Mutating a minibinder against an ArsR-type helix-turn-helix protein

The target was an HTH arsR-type domain-containing protein from an unclassified Candidatus Omnitrophota bacterium, and the binder was a 65-residue miniprotein.

Target sequence: MITEKTLDNILNSKSKIAIIRLFVSKTVDFKATGREVAKLTCFSAPAAHAALKELFNQGILKLDNIGKQHIYSLDNDNRITRKILKPMFKEEVSLKSELKDG

Starting binder sequence: SEFEEFIREVEKAGFSEKLNEALRTGDKQAILRALIEVALKEEDEEKLRKLWRYLIRLLYIIYGQ

Folding the sequences together gives this model.
């Protein structure tokens, strides 16, 4: 059995899922503050902040303190991100395209 | 229901007994976790594509998105 932080239900809220979709859809260099994430996902600042903190604690996001700012980025080396999150949401895009063309 | 149909399809696919045990509980979060665990071990691209589509369907069943 593989025991990783993702076994703590990474995909267990709408806000966490939206934030993962956001970061996976961007380039590997994408970085954002909690305020920017809240704006881009259309969640309240408290909801976005709580979800970002959880995803950081679970190893999905990295946190960098630059000055007084807290800047989040996707941990592209995380095994769950590489094997599940990125390919799954890429497949989601493909599936949506197939349904449109069908 | 859509969830019951999902359970039947995934169980029929026969990926693992641990996943089938989770499916029998009806606990959506337990099933989600079990699907992720199967996908982490799987190396066959066609099986992986099926697993990702099952994960997506389950997310839509649970969260509507």

The site joined two stretches of the target: an N-terminal loop and helix running from L7 to R21, and a helical region from R79 to E98. Hydrophobic residues such as L11, I84, M88 and F89 lay among basic ones such as R79 and K83 and the acidic E91, E92 and E98. The binder faced them mainly with helices 3 and 4.

All structures and binding outcomes here were computed, and none was measured. Each round mutated the best design so far, called the parent, and mutations were carried forward only if they improved on it.

Round 1. E37R and R49I were made together. In the starting binder, E37 on helix 3 lay against target L7, and R49 on helix 4 against target E91. The interface was predicted to become much weaker. R37 kept L7 and formed a salt bridge with target E4, while I49 only grazed E91. Removing a positive charge beside that glutamate may have outweighed the new bridge, though the two mutations were not separated.

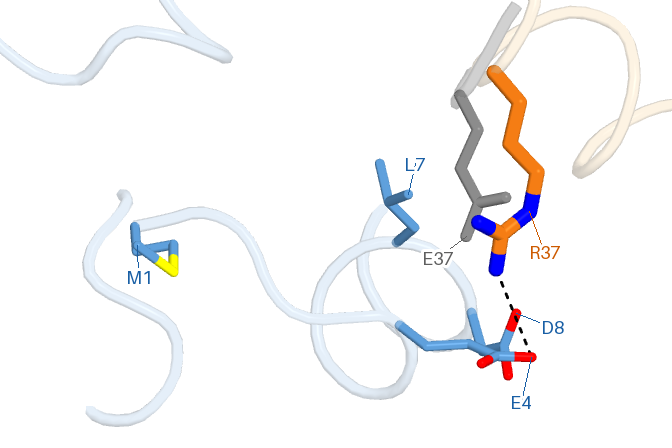
E37R near target E4, L7 and D8, with the old side chain gray, the new one orange and target residues blue. Each close-up shows one of several predicted models, with close polar atoms joined by dashes; a bond that most other predictions lack is treated as absent in the text.

Round 2. R49D alone reversed the charge of the binder residue touching target E91. The mutant was expected to bind less avidly than the parent. D49 stayed against E91, putting two carboxylates close together, and several distant contacts also dropped out. Repulsion was the likely cause, suggesting that this spot favored a positive charge.

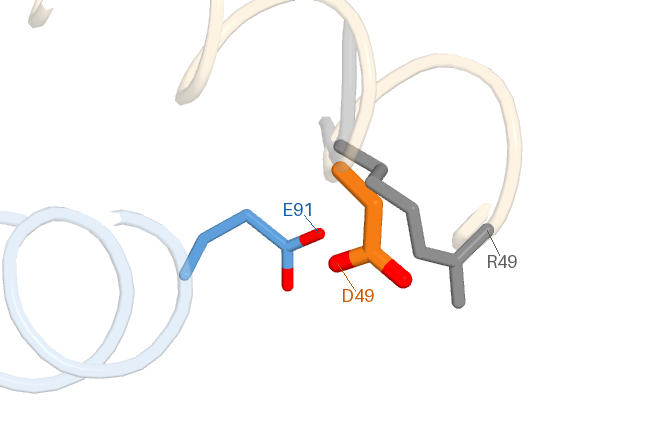
R49D beside target E91.

Round 3. W52M and Y60E both changed helix 4. W52 had covered target P87, M88 and E91, and Y60 had hydrogen-bonded to target E92 and K96. The pair was predicted to make a poorer binder. M52 kept the tryptophan's partners, but E60 lost the hydrogen bonds and brought its negative charge close to E92. That mismatch seemed the clearer liability, although losing the ring at 52 could have contributed.

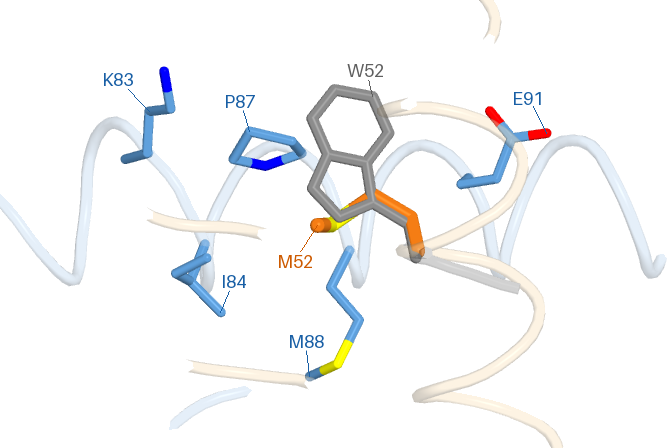
W52M with target K83, I84, P87, M88 and E91.

Round 4. Q29E altered a helix 3 glutamine that only brushed target L11 and N12. The modelled interface became weaker. E29 made faint contact with target D8 instead, and binder L32 lost target L11. An acid near an aspartate may have been unfavorable, but such light contacts explained little.

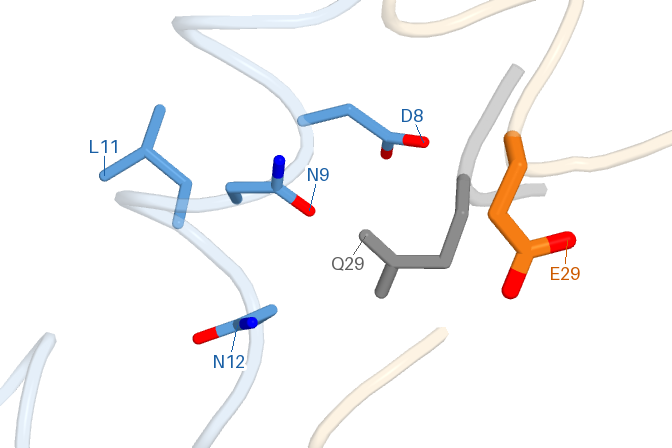
Q29E near target D8, L11 and N12.

Round 5. L40Q was combined with Q65D. On helix 3, L40 had nestled among target R79, I80, K83 and I84, with backbone hydrogen bonds to R79 and K83. The backbone of the binder's terminal Q65 had bonded to target R21. Predicted binding was less avid than the parent's. Q40 retained only I84, and D65 was left skimming target I17 and R21. A polar amide probably suited the greasy patch around position 40 poorly, but either mutation could have been responsible.

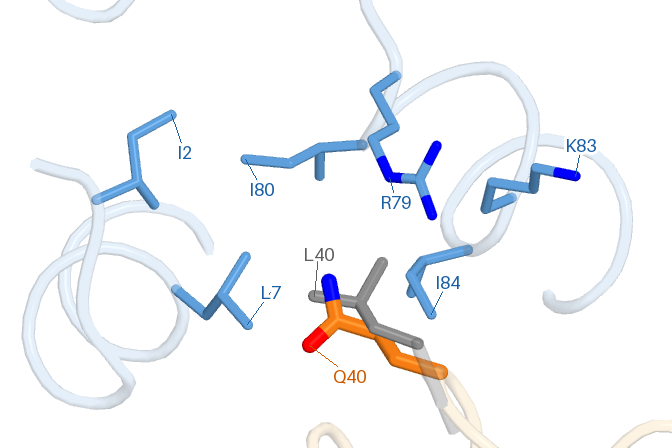
L40Q among target L7, R79, I80, K83 and I84.

Round 6. L59F enlarged a helix 4 leucine that sat against target L11 and F89, bridging the two stretches of the site. It was predicted to leave a far poorer binder. The complex could not be modelled with confidence, so there were no new contacts to read. The rigid ring was plausibly too bulky for the space.

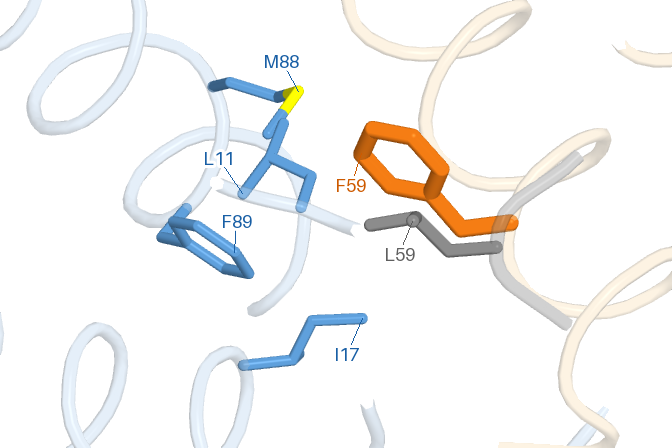
L59F with target L11, I17, M88 and F89.

Round 7. Y63V replaced a tyrosine near the end of helix 4. Its ring had lain along target N12, S13, K14 and I17, and it had hydrogen-bonded to the backbone of L11, N12 and S13. The computed interface became weaker. V63 reached only I17. Valine has neither the ring nor the hydroxyl, so it probably could not hold the target loop.

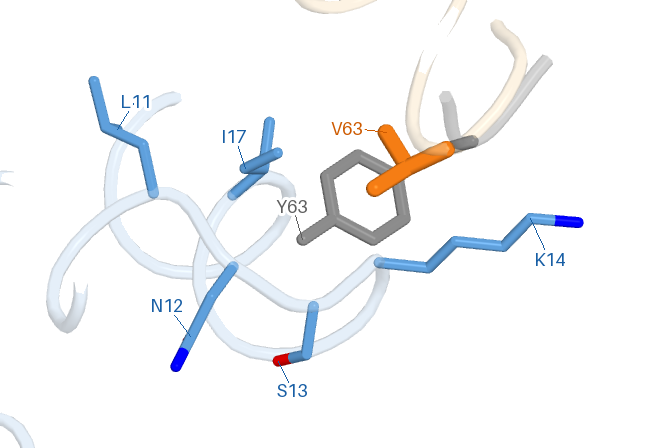
Y63V beside target L11, N12, S13, K14 and I17.

Round 8. L32F and I56S were paired. L32 on helix 3 had touched target L11, and I56 on helix 4 had rested on target M88, E91 and E92. The mutant was expected to bind about as avidly as the parent, which was retained. F32 kept L11, while S56 touched E92 and hydrogen-bonded to the M88 backbone. Binder I36, R57 and L59 also gained contacts, though Y60 lost its bond to E92. These gains may have offset the smaller side chain at 56.

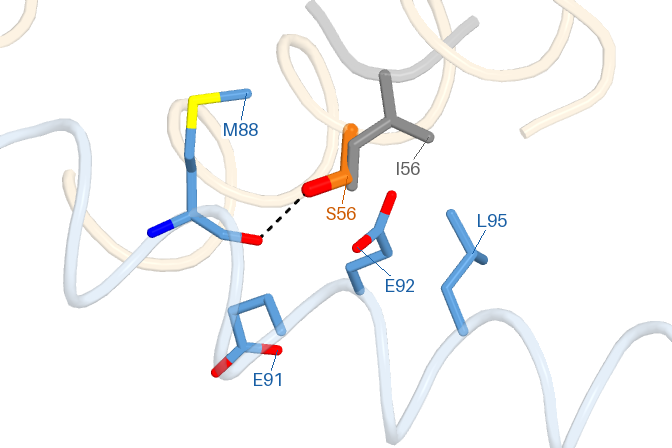
I56S with target M88, E91, E92 and L95.

Round 9. L32Y and Y63Q changed the binder leucine on target L11 and the tyrosine bonded to the L11–S13 backbone. The result was predicted to be a much poorer binder. Y32 still met L11, but Q63, like valine before it, touched only target I17. A polar side chain was apparently not enough to replace the tyrosine, and L32Y may have added to the loss.

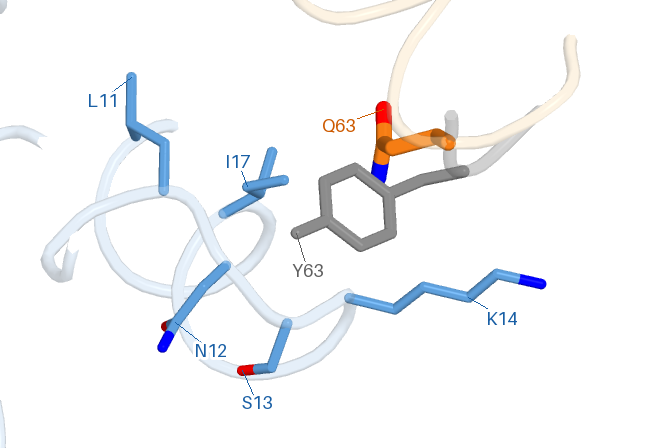
Y63Q beside target L11, N12, S13, K14 and I17.

Round 10. Q29M and R33T changed helix 3 residues on the fringe of the interface. Q29 had grazed target L11 and N12, and R33 target L7. The interface was predicted to become stronger, and this design became the parent. M29 settled against N12, while T33 contacted L7 and D8 and hydrogen-bonded to D8. Turning glancing contacts into close ones probably helped, though neither mutation could be credited alone.

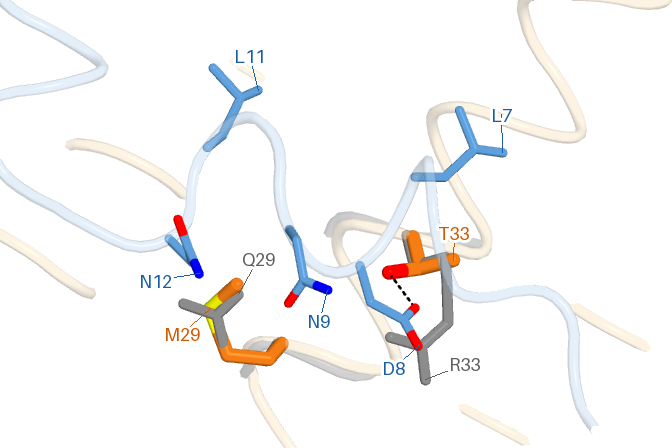
R33T and Q29M with target L7, D8, L11 and N12.

Round 11. A39T enlarged a helix 3 alanine that scarcely reached target K83 and I84. Expected binding was about as avid as the parent's, and the mutation was not kept. T39 leaned on I84, as binder I36 now did, and binder L59 picked up target M88. The position evidently had room for threonine, but the added contacts brought no clear benefit.

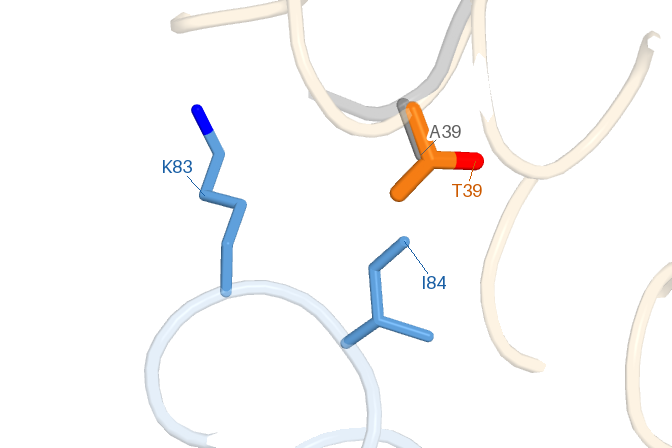
A39T beside target K83 and I84.

Round 12. I56K put a positive charge where isoleucine had lain across target M88, E91 and E92. It was predicted to leave a poorer binder. K56 touched only M88 and formed no salt bridge. Binder R49 lost its bridge to E91, and R53 no longer lay against that residue. Despite the nearby acids, a long cation between the helix and the target seemed to disturb the neighboring arginines.

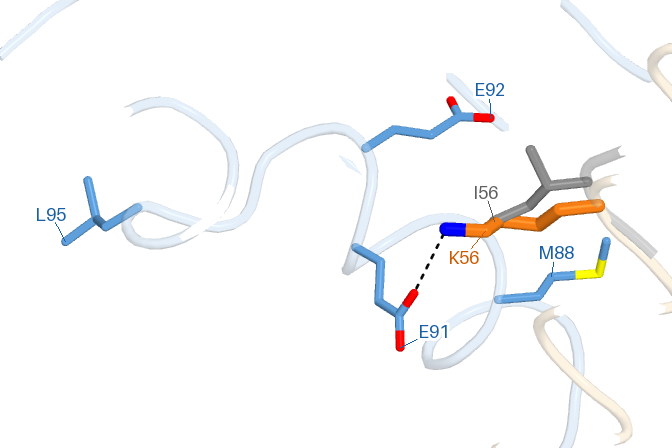
I56K with target M88, E91, E92 and L95.

Round 13. R49N was combined with Y63V. In this parent, R49 formed a salt bridge with target E91, and Y63 held the target's L11–S13 backbone. The interface was predicted to become far weaker. No reliable bound arrangement emerged. Both positions had been sensitive to single mutations, so giving up a hold at each end of helix 4 was the likely explanation.

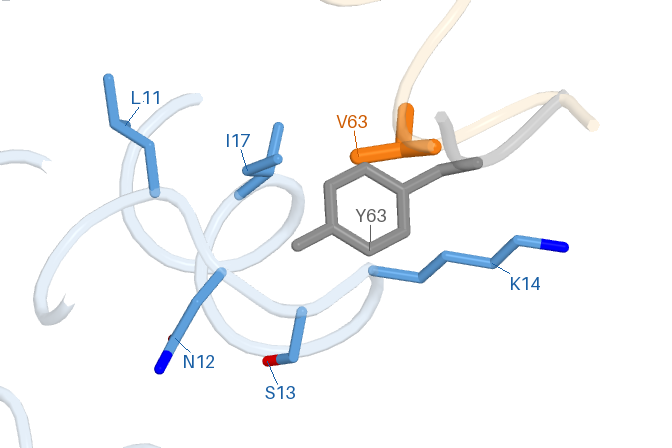
Y63V with target L11, N12, S13, K14 and I17.

Round 14. W52Y exchanged one aromatic residue for another. In the parent, W52 lay over target P87 and M88 and hydrogen-bonded to the backbone of target K83. The mutant was expected to bind more avidly and became the new parent. Y52 preserved those interactions and also touched E91. Binder I36 gained target I84 and L59 gained M88, although L40 lost its backbone bond to K83. The smaller ring may have let the helices seat more closely while still offering a hydrogen bond, which the methionine of round 3 had not made.

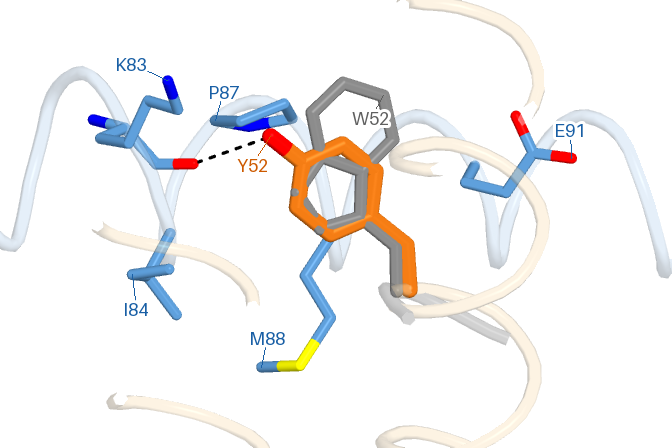
W52Y with target K83, I84, P87, M88 and E91.

Round 15. L32Y and L48M replaced binder leucines touching target L11 and K83, respectively. Together they were predicted to make a far poorer binder. Both new residues kept those partners, but binder M29 lost target N12 and L59 lost M88. These modest changes did not explain so large a drop. L32Y had now appeared in two large losses while L32F had seemed tolerated, which cast suspicion on the hydroxyl without isolating it.

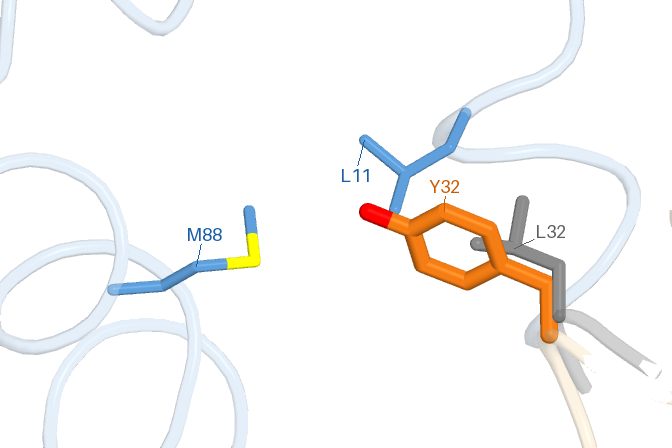
L32Y near target L11 and M88.

Round 16. E42W and I56R were made together. E42, in the binder loop before helix 4, had bonded through its backbone to target K83, and I56 had covered target M88, E91 and E92. The modelled interface became much weaker. W42 kept the backbone bond. R56 contacted only M88, hydrogen-bonding to its backbone, while target E91 lost the R49 salt bridge and its packing with Y52 and R53. The resemblance to I56K pointed to the long cation, though E42W may have shared the blame.

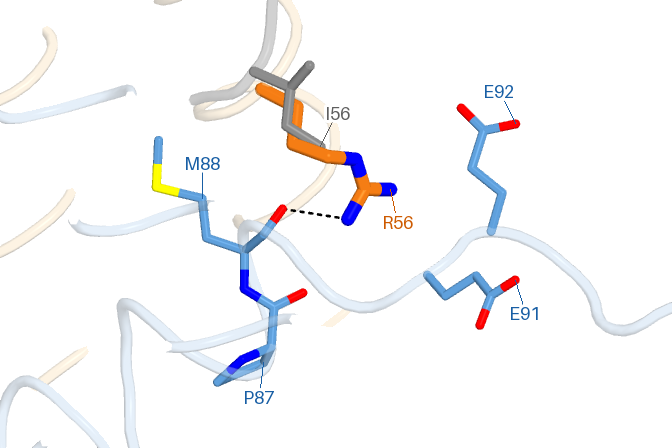
I56R with target P87, M88, E91 and E92.

Round 17. L59F was made in the current parent, where L59 touched target L11, M88 and F89. Predicted binding was far less avid. F59 lost all of those partners and lay against target I17 and R21, while binder L32 and L40 lost target L11 and L7, respectively. The ring appeared unable to fit the leucine's pocket, consistent with round 6.

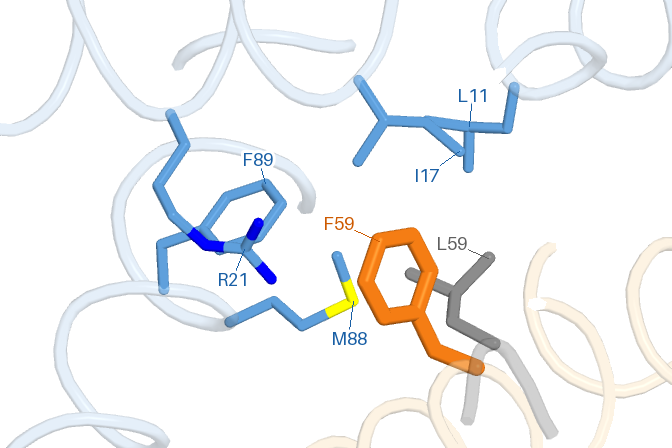
L59F among target L11, I17, R21, M88 and F89.

Round 18. L59Y was paired with Q65M. Binder L59 had occupied the pocket of target L11, M88 and F89, and Q65 had only brushed target K14 and R21. The pair was predicted to leave a much poorer binder. Y59 reached only target I17, and M65 stayed marginal, near R21. Given the phenylalanine results, another aromatic ring displaced from the pocket was the likeliest cause.

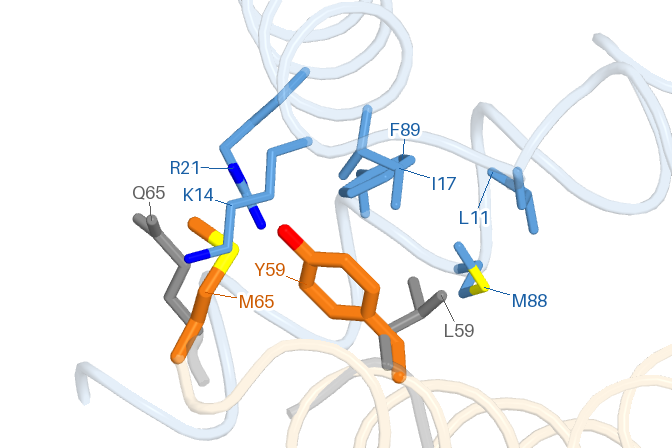
L59Y and Q65M with target L11, K14, I17, R21, M88 and F89.

The best design came from round 14 and carried Q29M, R33T and W52Y. Its interface was modelled with confidence, and it was predicted to bind better than the starting design.

Final binder sequence: SEFEEFIREVEKAGFSEKLNEALRTGDKMAILTALIEVALKEEDEEKLRKLYRYLIRLLYIIYGQ

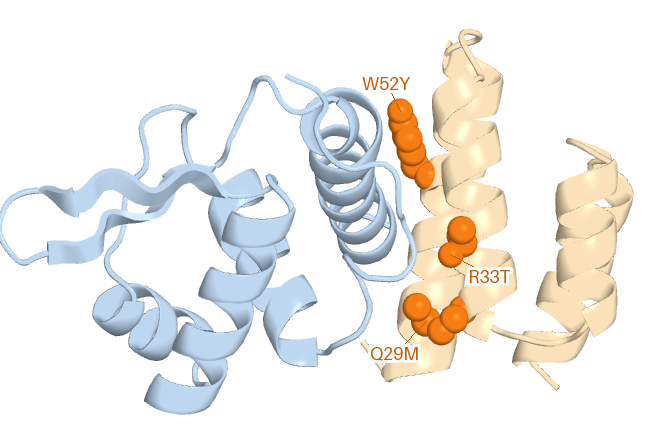
The whole final complex, with the target pale blue, the binder pale orange and the side chains that differ from the start as orange spheres.

For this target, the predictions favored a hydrophobic center of closely fitting aliphatic side chains: binder L59 against target L11, M88 and F89, L40 by target I80 and I84, and I56 over target M88. They favored tyrosine where a ring could lie on the surface and also hydrogen-bond, with Y63 at the target's L11–S13 backbone and Y52 at the K83 backbone. Along the acidic stretch they favored R49 paired with target E91. R53, bridging to E91 and E98, was never varied, and Y60, bonded to E92, was changed only in a pair. At the rim, M29 and T33 were favored together, although the T33 contacts did not persist in the final model.

The predictions disfavored aromatic rings at binder position 59, losing the tyrosine at 63, acids at 49 or 29, and lysine at 56. With less certainty, because they came only in pairs, they also disfavored arginine at 56, glutamate at 60, glutamine at 40 and tyrosine at 32.